The target is a bacterial GIY-YIG nuclease family protein.

Target sequence: MSDWTVYIIRCSDDSYYTGITTDVERRFEQHLSGKGAKYFYGRSPVEVVYTEYCENRSLASRREAQIKGLDRAQKIRLFSLPS

Starting binder sequence: SEAYQDLLDALGDYGDVTEGEMRRAVERVVRYGSLEEVRDLVELFRGGIRNDRREVRRTRSPAMRRLFRSMVRVDTRLLPLLERRLAELAAAAQ

All structures and outcomes below are computational predictions, untested by experiment.

## Variant 1: E55N

With E55N, the binder underperformed the starting template by a wide margin in silico. E55, in the binder's third helix, had formed a salt bridge with target R62, whereas the variant could not be placed on the target with confidence. The shorter, neutral asparagine presumably could not replace that charge pairing.

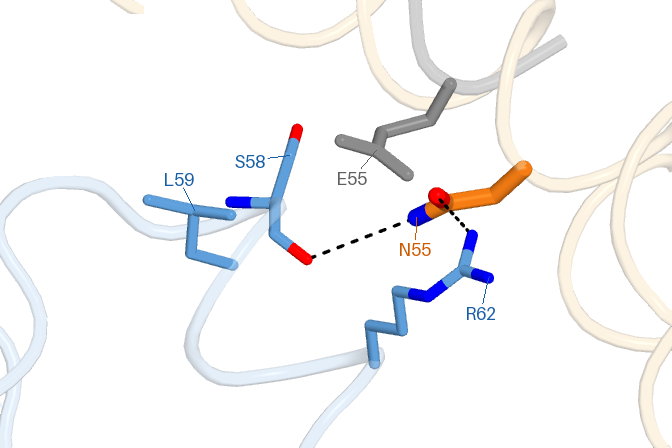
Close-up of E55N near target S58, L59 and R62, with the old side chain gray, the new one orange and target residues blue. In every panel, a dashed line is a polar contact in that particular model; a bond that most other predictions lack is treated as absent in the text.

## Variant 2: L44A and N51A

Combining L44A and N51A left predicted performance essentially unchanged, and neither edit was kept. In the third helix, L44 had grazed target S2 and W4, while A44 made no lasting contact. A51, like the asparagine, only brushed target N56 and S58. Neither original side chain appeared to contribute much.

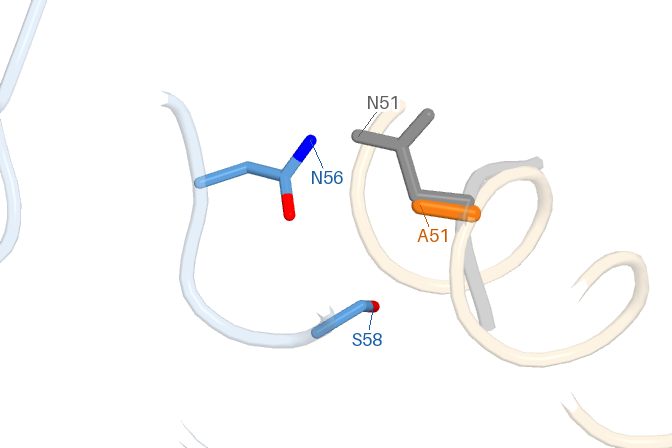
N51A with target N56 and S58.

## Variant 3: Q5Y and N51D

The variant carrying Q5Y and N51D outperformed the template in silico and replaced it. In the first helix, Y5 rested against target R26 as glutamine had, and binder D9 gained contact with target R27. D51 remained in light contact with target N56 and S58. An aromatic ring suits arginine, and added negative charge may suit this arginine-rich surface, but the edits' contributions could not be separated.

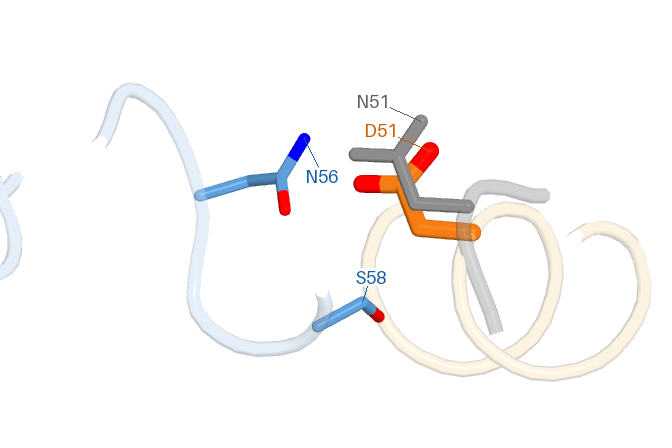
N51D beside target N56 and S58.

## Variant 4: D75L

D75L outperformed the template in silico and was carried forward. D75, in the fourth helix, had made a salt bridge with target R57, which leucine merely skimmed. Binder L11 also lost its contacts with target W4 and R57. These losses did not explain the gain, although leucine generally favors a helix more than aspartate does.

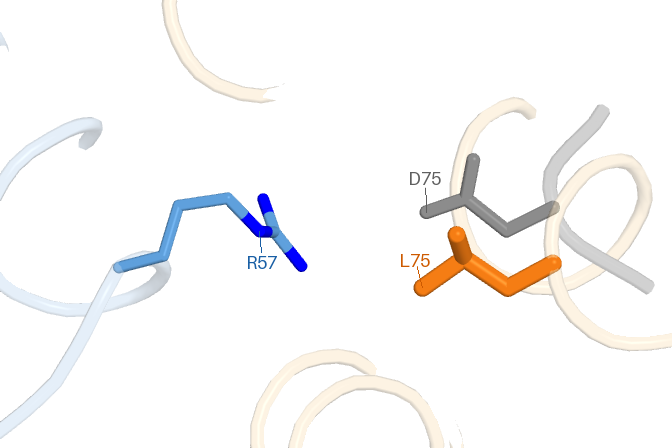
D75L and target R57.

## Variant 5: E2D

E2D made no appreciable difference in silico and was not retained. Near the binder's N-terminus, glutamate had made glancing contact with target K35, and the shorter aspartate had no consistent partner. That contact seemed dispensable.

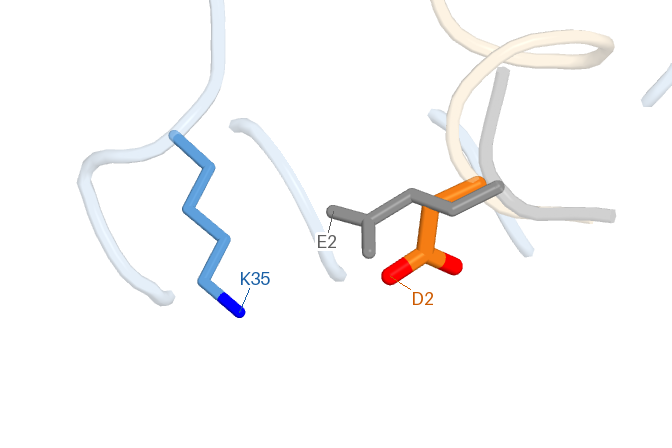
E2D shown with target K35.

## Variant 6: L8R

The L8R variant underperformed the template in silico. L8, in the first helix, had lightly touched target W4 and T22; arginine lay against T22 and hydrogen-bonded to it. The new bond may have been outweighed by the cost of bringing positive charge toward a surface bearing several arginines.

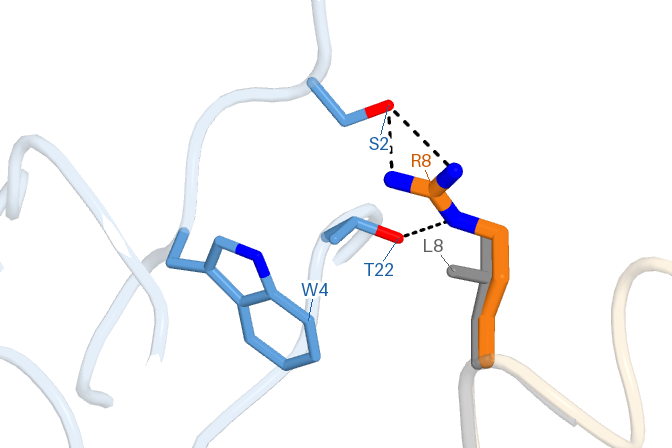
L8R among target S2, W4 and T22.

## Variant 7: L8M and E55K

Together, L8M and E55K severely underperformed in silico. No reliable binding arrangement emerged, so neither new side chain could be assigned contacts. L8 had been marginal to the interface, whereas E55 had paired with target R62. Repulsion between lysine and that arginine was the likelier cause, consistent with E55N, though L8M was not tested alone.

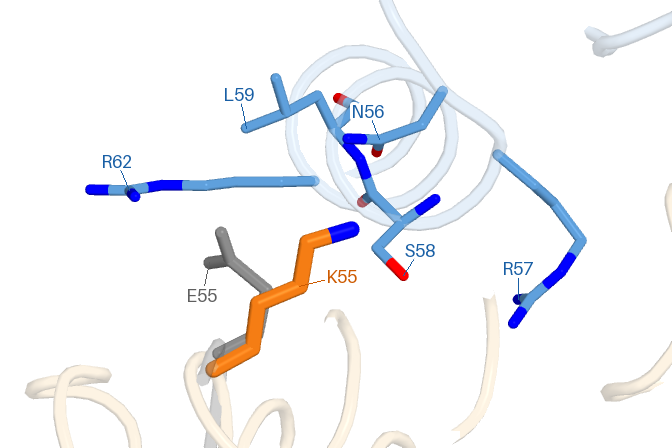
E55K with target N56, R57, S58, L59 and R62, the variant superimposed on the earlier design's pose.

## Variant 8: G15S and M71P

Introducing G15S and M71P gave a design that outperformed the template in silico and took its place. Position 15, in the first helix, had no stable target contact before or after. In the fourth helix, M71 had leaned on target R57, which proline only grazed.

Elsewhere, binder L11 regained its backbone hydrogen bond to target R57, binder T59 hydrogen-bonded to target R62, and binder M64 settled against that same arginine. Binder D6 lost its salt bridge to target R26, and binder F68 drew away from target S61. Since proline distorts helices, the benefit may have come from a local reseating of the binder, but neither edit could be credited individually.

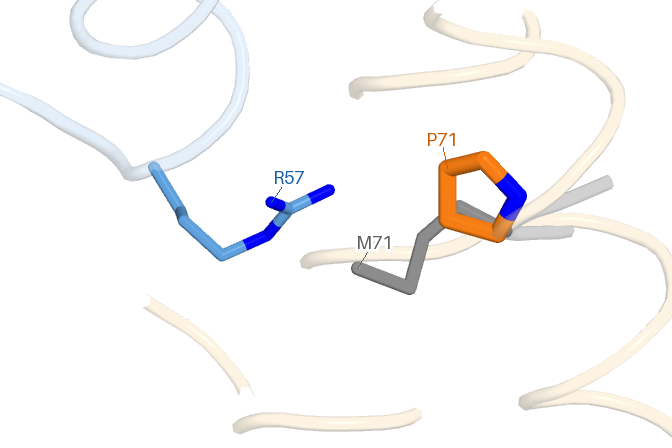
M71P next to target R57.

## Variant 9: E43K and E55D

The pairing of E43K with E55D underperformed heavily in silico. Position 43, in the third helix, stayed clear of the target. D55 still touched target R62 and hydrogen-bonded to target S58, but the salt bridge was gone. Binder D52 paired with R62 instead, giving up its salt bridge to target R57 and its backbone bond to S58. Glutamate's reach thus seemed to matter alongside its charge, although E43K may also have contributed.

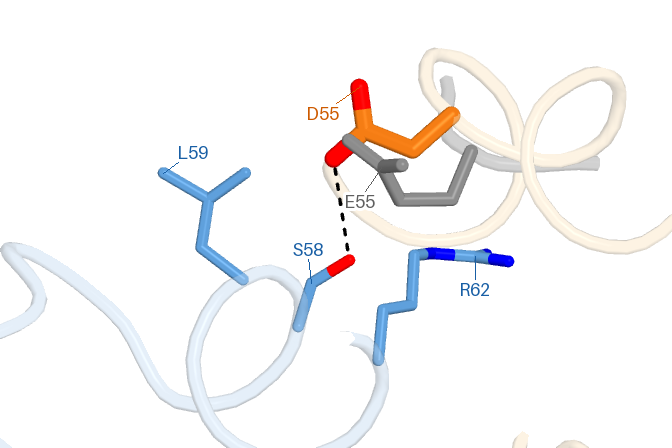
E55D with target S58, L59 and R62.

## Variant 10: F68L

F68L alone greatly underperformed the template in silico. The phenylalanine, in the fourth helix, had lain against target S58 and R62, while leucine only just reached S58. Binder D52 again lost its R57 salt bridge and S58 backbone bond, suggesting that the broad ring helped hold the neighboring polar contacts in register.

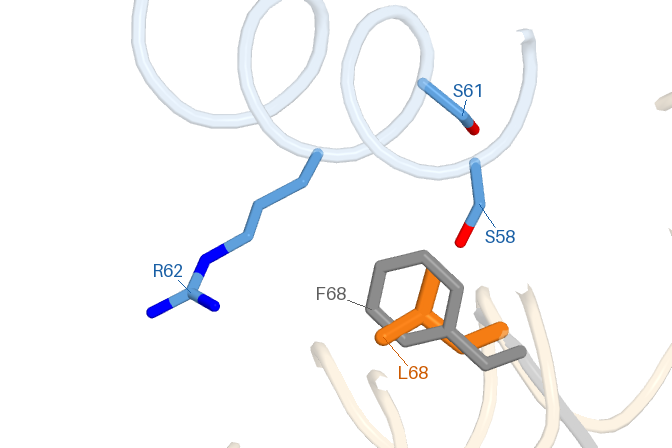
F68L facing target S58, S61 and R62.

## Variant 11: D9N and G12Y

With D9N and G12Y in the first helix, the binder markedly underperformed in silico. D9 had formed salt bridges with target R26 and R27 and a hydrogen bond with Q30; asparagine engaged only R27. Where glycine had scarcely met the target, Y12 pressed against W4, I20, T21, T22 and R27, hydrogen-bonding to the threonines. These additions brought no net benefit, perhaps because of the lost charge, crowding by the ring, or both.

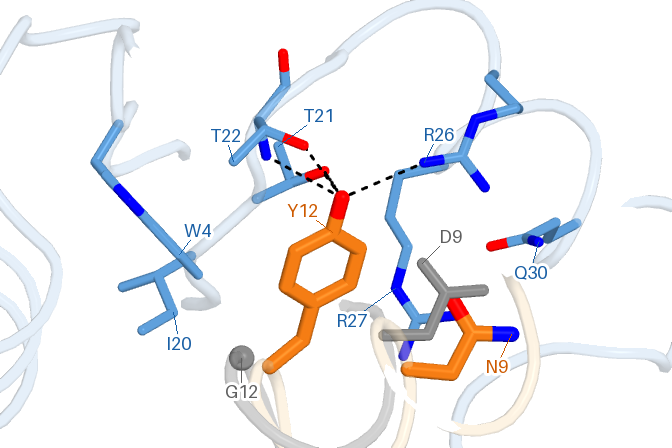
G12Y and D9N with target W4, I20, T21, T22, R26, R27 and Q30.

## Variant 12: L11F and E43N

A large predicted drop followed L11F and E43N. In the first helix, phenylalanine lay against target W4 and R57 but lacked the backbone hydrogen bond that L11 had made to R57. Position 43 remained out of contact, so the bulkier ring was the more plausible cause, though it was not isolated.

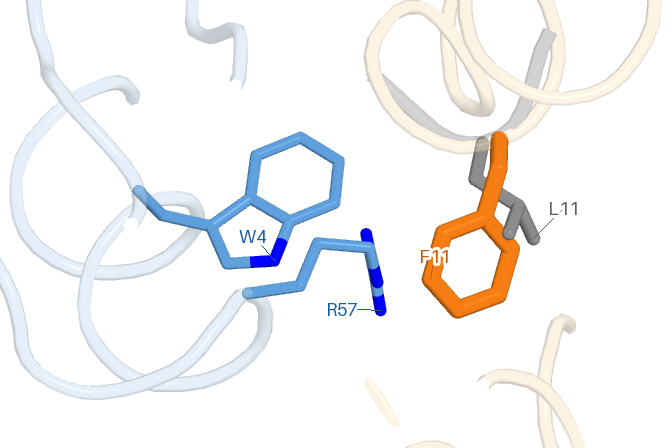
L11F beside target W4 and R57.

## Variant 13: L11D

L11D also underperformed by a wide margin in silico. Aspartate formed a salt bridge with target R57 in place of the backbone bond. Binder D16 picked up contacts with target A37 and K38, while binder D9 lost its salt bridge to target R27. The new charge pair apparently came at the expense of the first helix's seating.

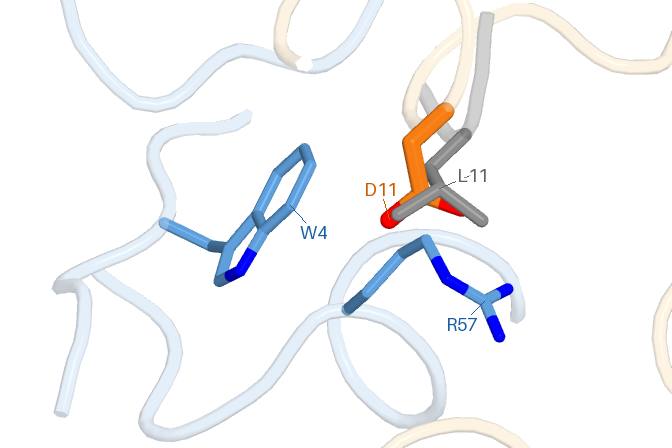
L11D with target W4 and R57.

## Variant 14: Y5M and F68M

The combination of Y5M and F68M strongly underperformed in silico. M5 kept the contact with target R26, but M68 held neither S58 nor R62 of the target. The binder shifted, and its D52 lost the backbone bond to S58. As with F68L, removing the ring may have loosened this region, although a cost from Y5M could not be excluded.

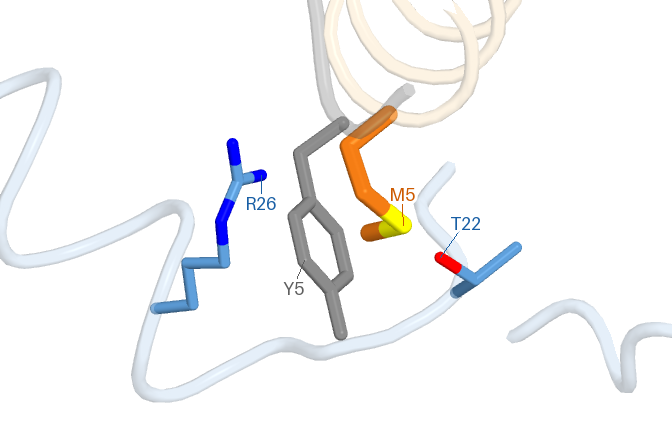
Y5M near target T22 and R26.

## Variant 15: D52F and E55V

D52F with E55V drastically underperformed the template in silico. These third-helix edits removed the carboxylates that had paired with target R57 and R62, and the model found no dependable way to dock the variant. Hydrophobic side chains presumably could not satisfy this charged patch.

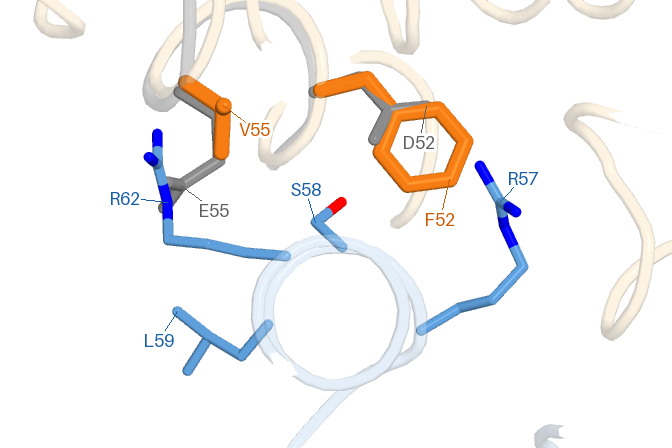
D52F and E55V with target R57, S58, L59 and R62, the variant overlaid on the earlier design's pose.

## Variant 16: L11Q

In silico, L11Q underperformed the template, though less severely than L11D. Glutamine rested on target W4 without the backbone bond to target R57, and binder D9 again lost its salt bridge to target R27. Aromatic, acidic and neutral polar replacements had all forfeited that backbone bond, suggesting that leucine positioned the main chain best among those tried.

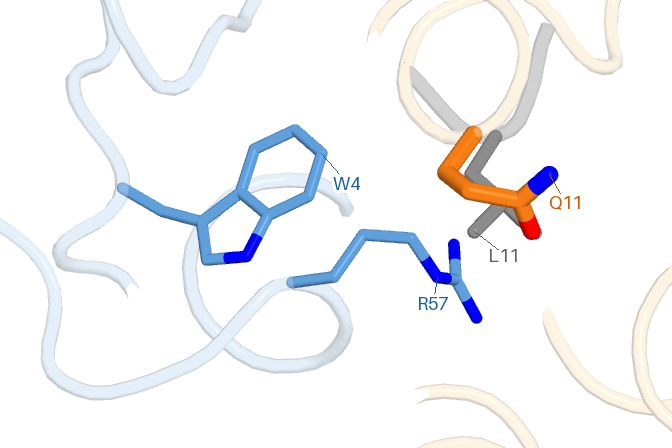
L11Q alongside target W4 and R57.

## Variant 17: D52E

The D52E variant underperformed substantially in silico. Glutamate preserved the salt bridge with target R57 but merely lay against target S58, losing the hydrogen bonds that aspartate had made there. Binder D51 also parted from target N56. One extra methylene seemed enough to spoil the local geometry.

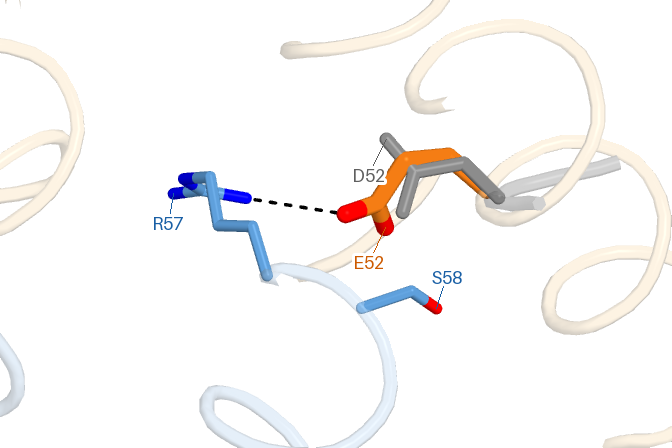
D52E with target R57 and S58.

## Variant 18: G12S and D40E

Made together, G12S and D40E underperformed in silico. Serine brushed target W4, I20 and T21, where glycine had brushed W4, I20 and E64. In the third helix, E40 lost the contact that aspartate had made with target M1. Either that loss or limited room at position 12 could have been responsible.

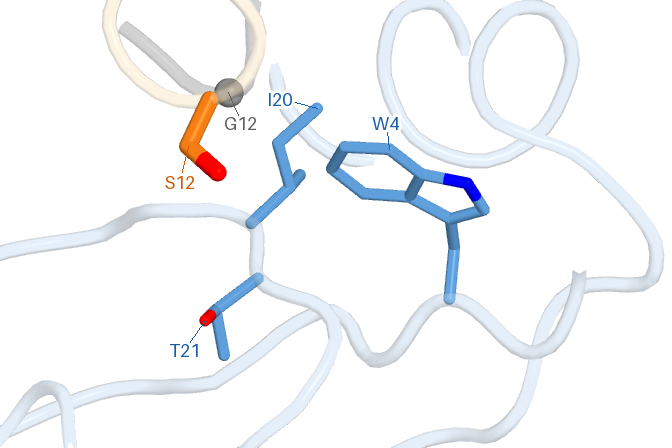
G12S near target W4, I20 and T21.

## Variant 19: E43V

E43V performed on a par with the template in silico and was not adopted. Neither side chain had a persistent target contact. This tolerance suggested that the earlier losses involving E43K and E43N arose mainly from their companion edits.

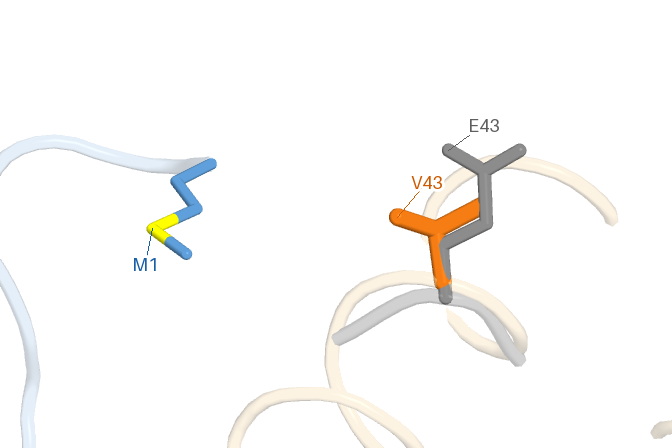
E43V shown with target M1.

## The final design and the target's preferences

The best design was variant 8, carrying Q5Y, G15S, N51D, M71P and D75L. It far outperformed the starting binder in silico, and its interface was predicted with confidence.

Final binder sequence: SEAYYDLLDALGDYSDVTEGEMRRAVERVVRYGSLEEVRDLVELFRGGIRDDRREVRRTRSPAMRRLFRSPVRVLTRLLPLLERRLAELAAAAQ

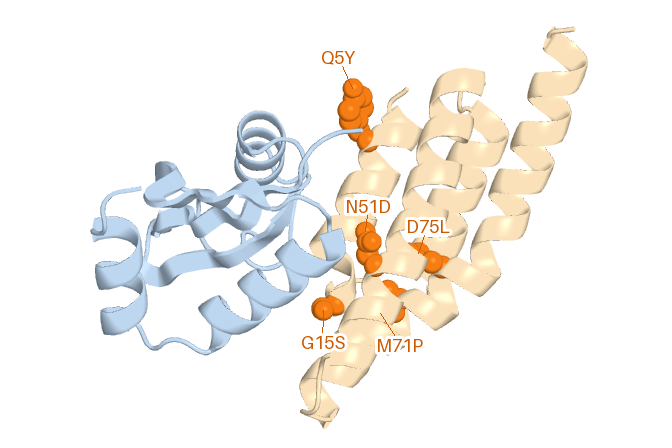
The whole final complex, with the target pale blue, the binder pale orange and side chains differing from the start as orange spheres.

The predictions favored acidic side chains of the appropriate length opposite the target's arginines: aspartate at binder position 52 for R57 and S58, and glutamate at 55 for R62. In the first helix, D9 engaged target R26, R27 and Q30, supported by D13 at R27 and Y5 at R26, although none of these was tested alone. The predictions also favored leucine at binder position 11, with its backbone bond to target R57, and phenylalanine at 68, against target S58 and R62. Position 75 did better with leucine than with a salt-bridging aspartate, while positions 2 and 43 tolerated change.

The edits to avoid, on these predictions, were those that neutralized, reversed or resized the acids at 52 and 55, replaced L11, removed the ring at 68 or put arginine at 8. Enlarging G12 was disfavored less certainly, having been tried only alongside other edits. New contacts generally did not compensate for disturbing the existing ones around target R27, R57, S58 and R62.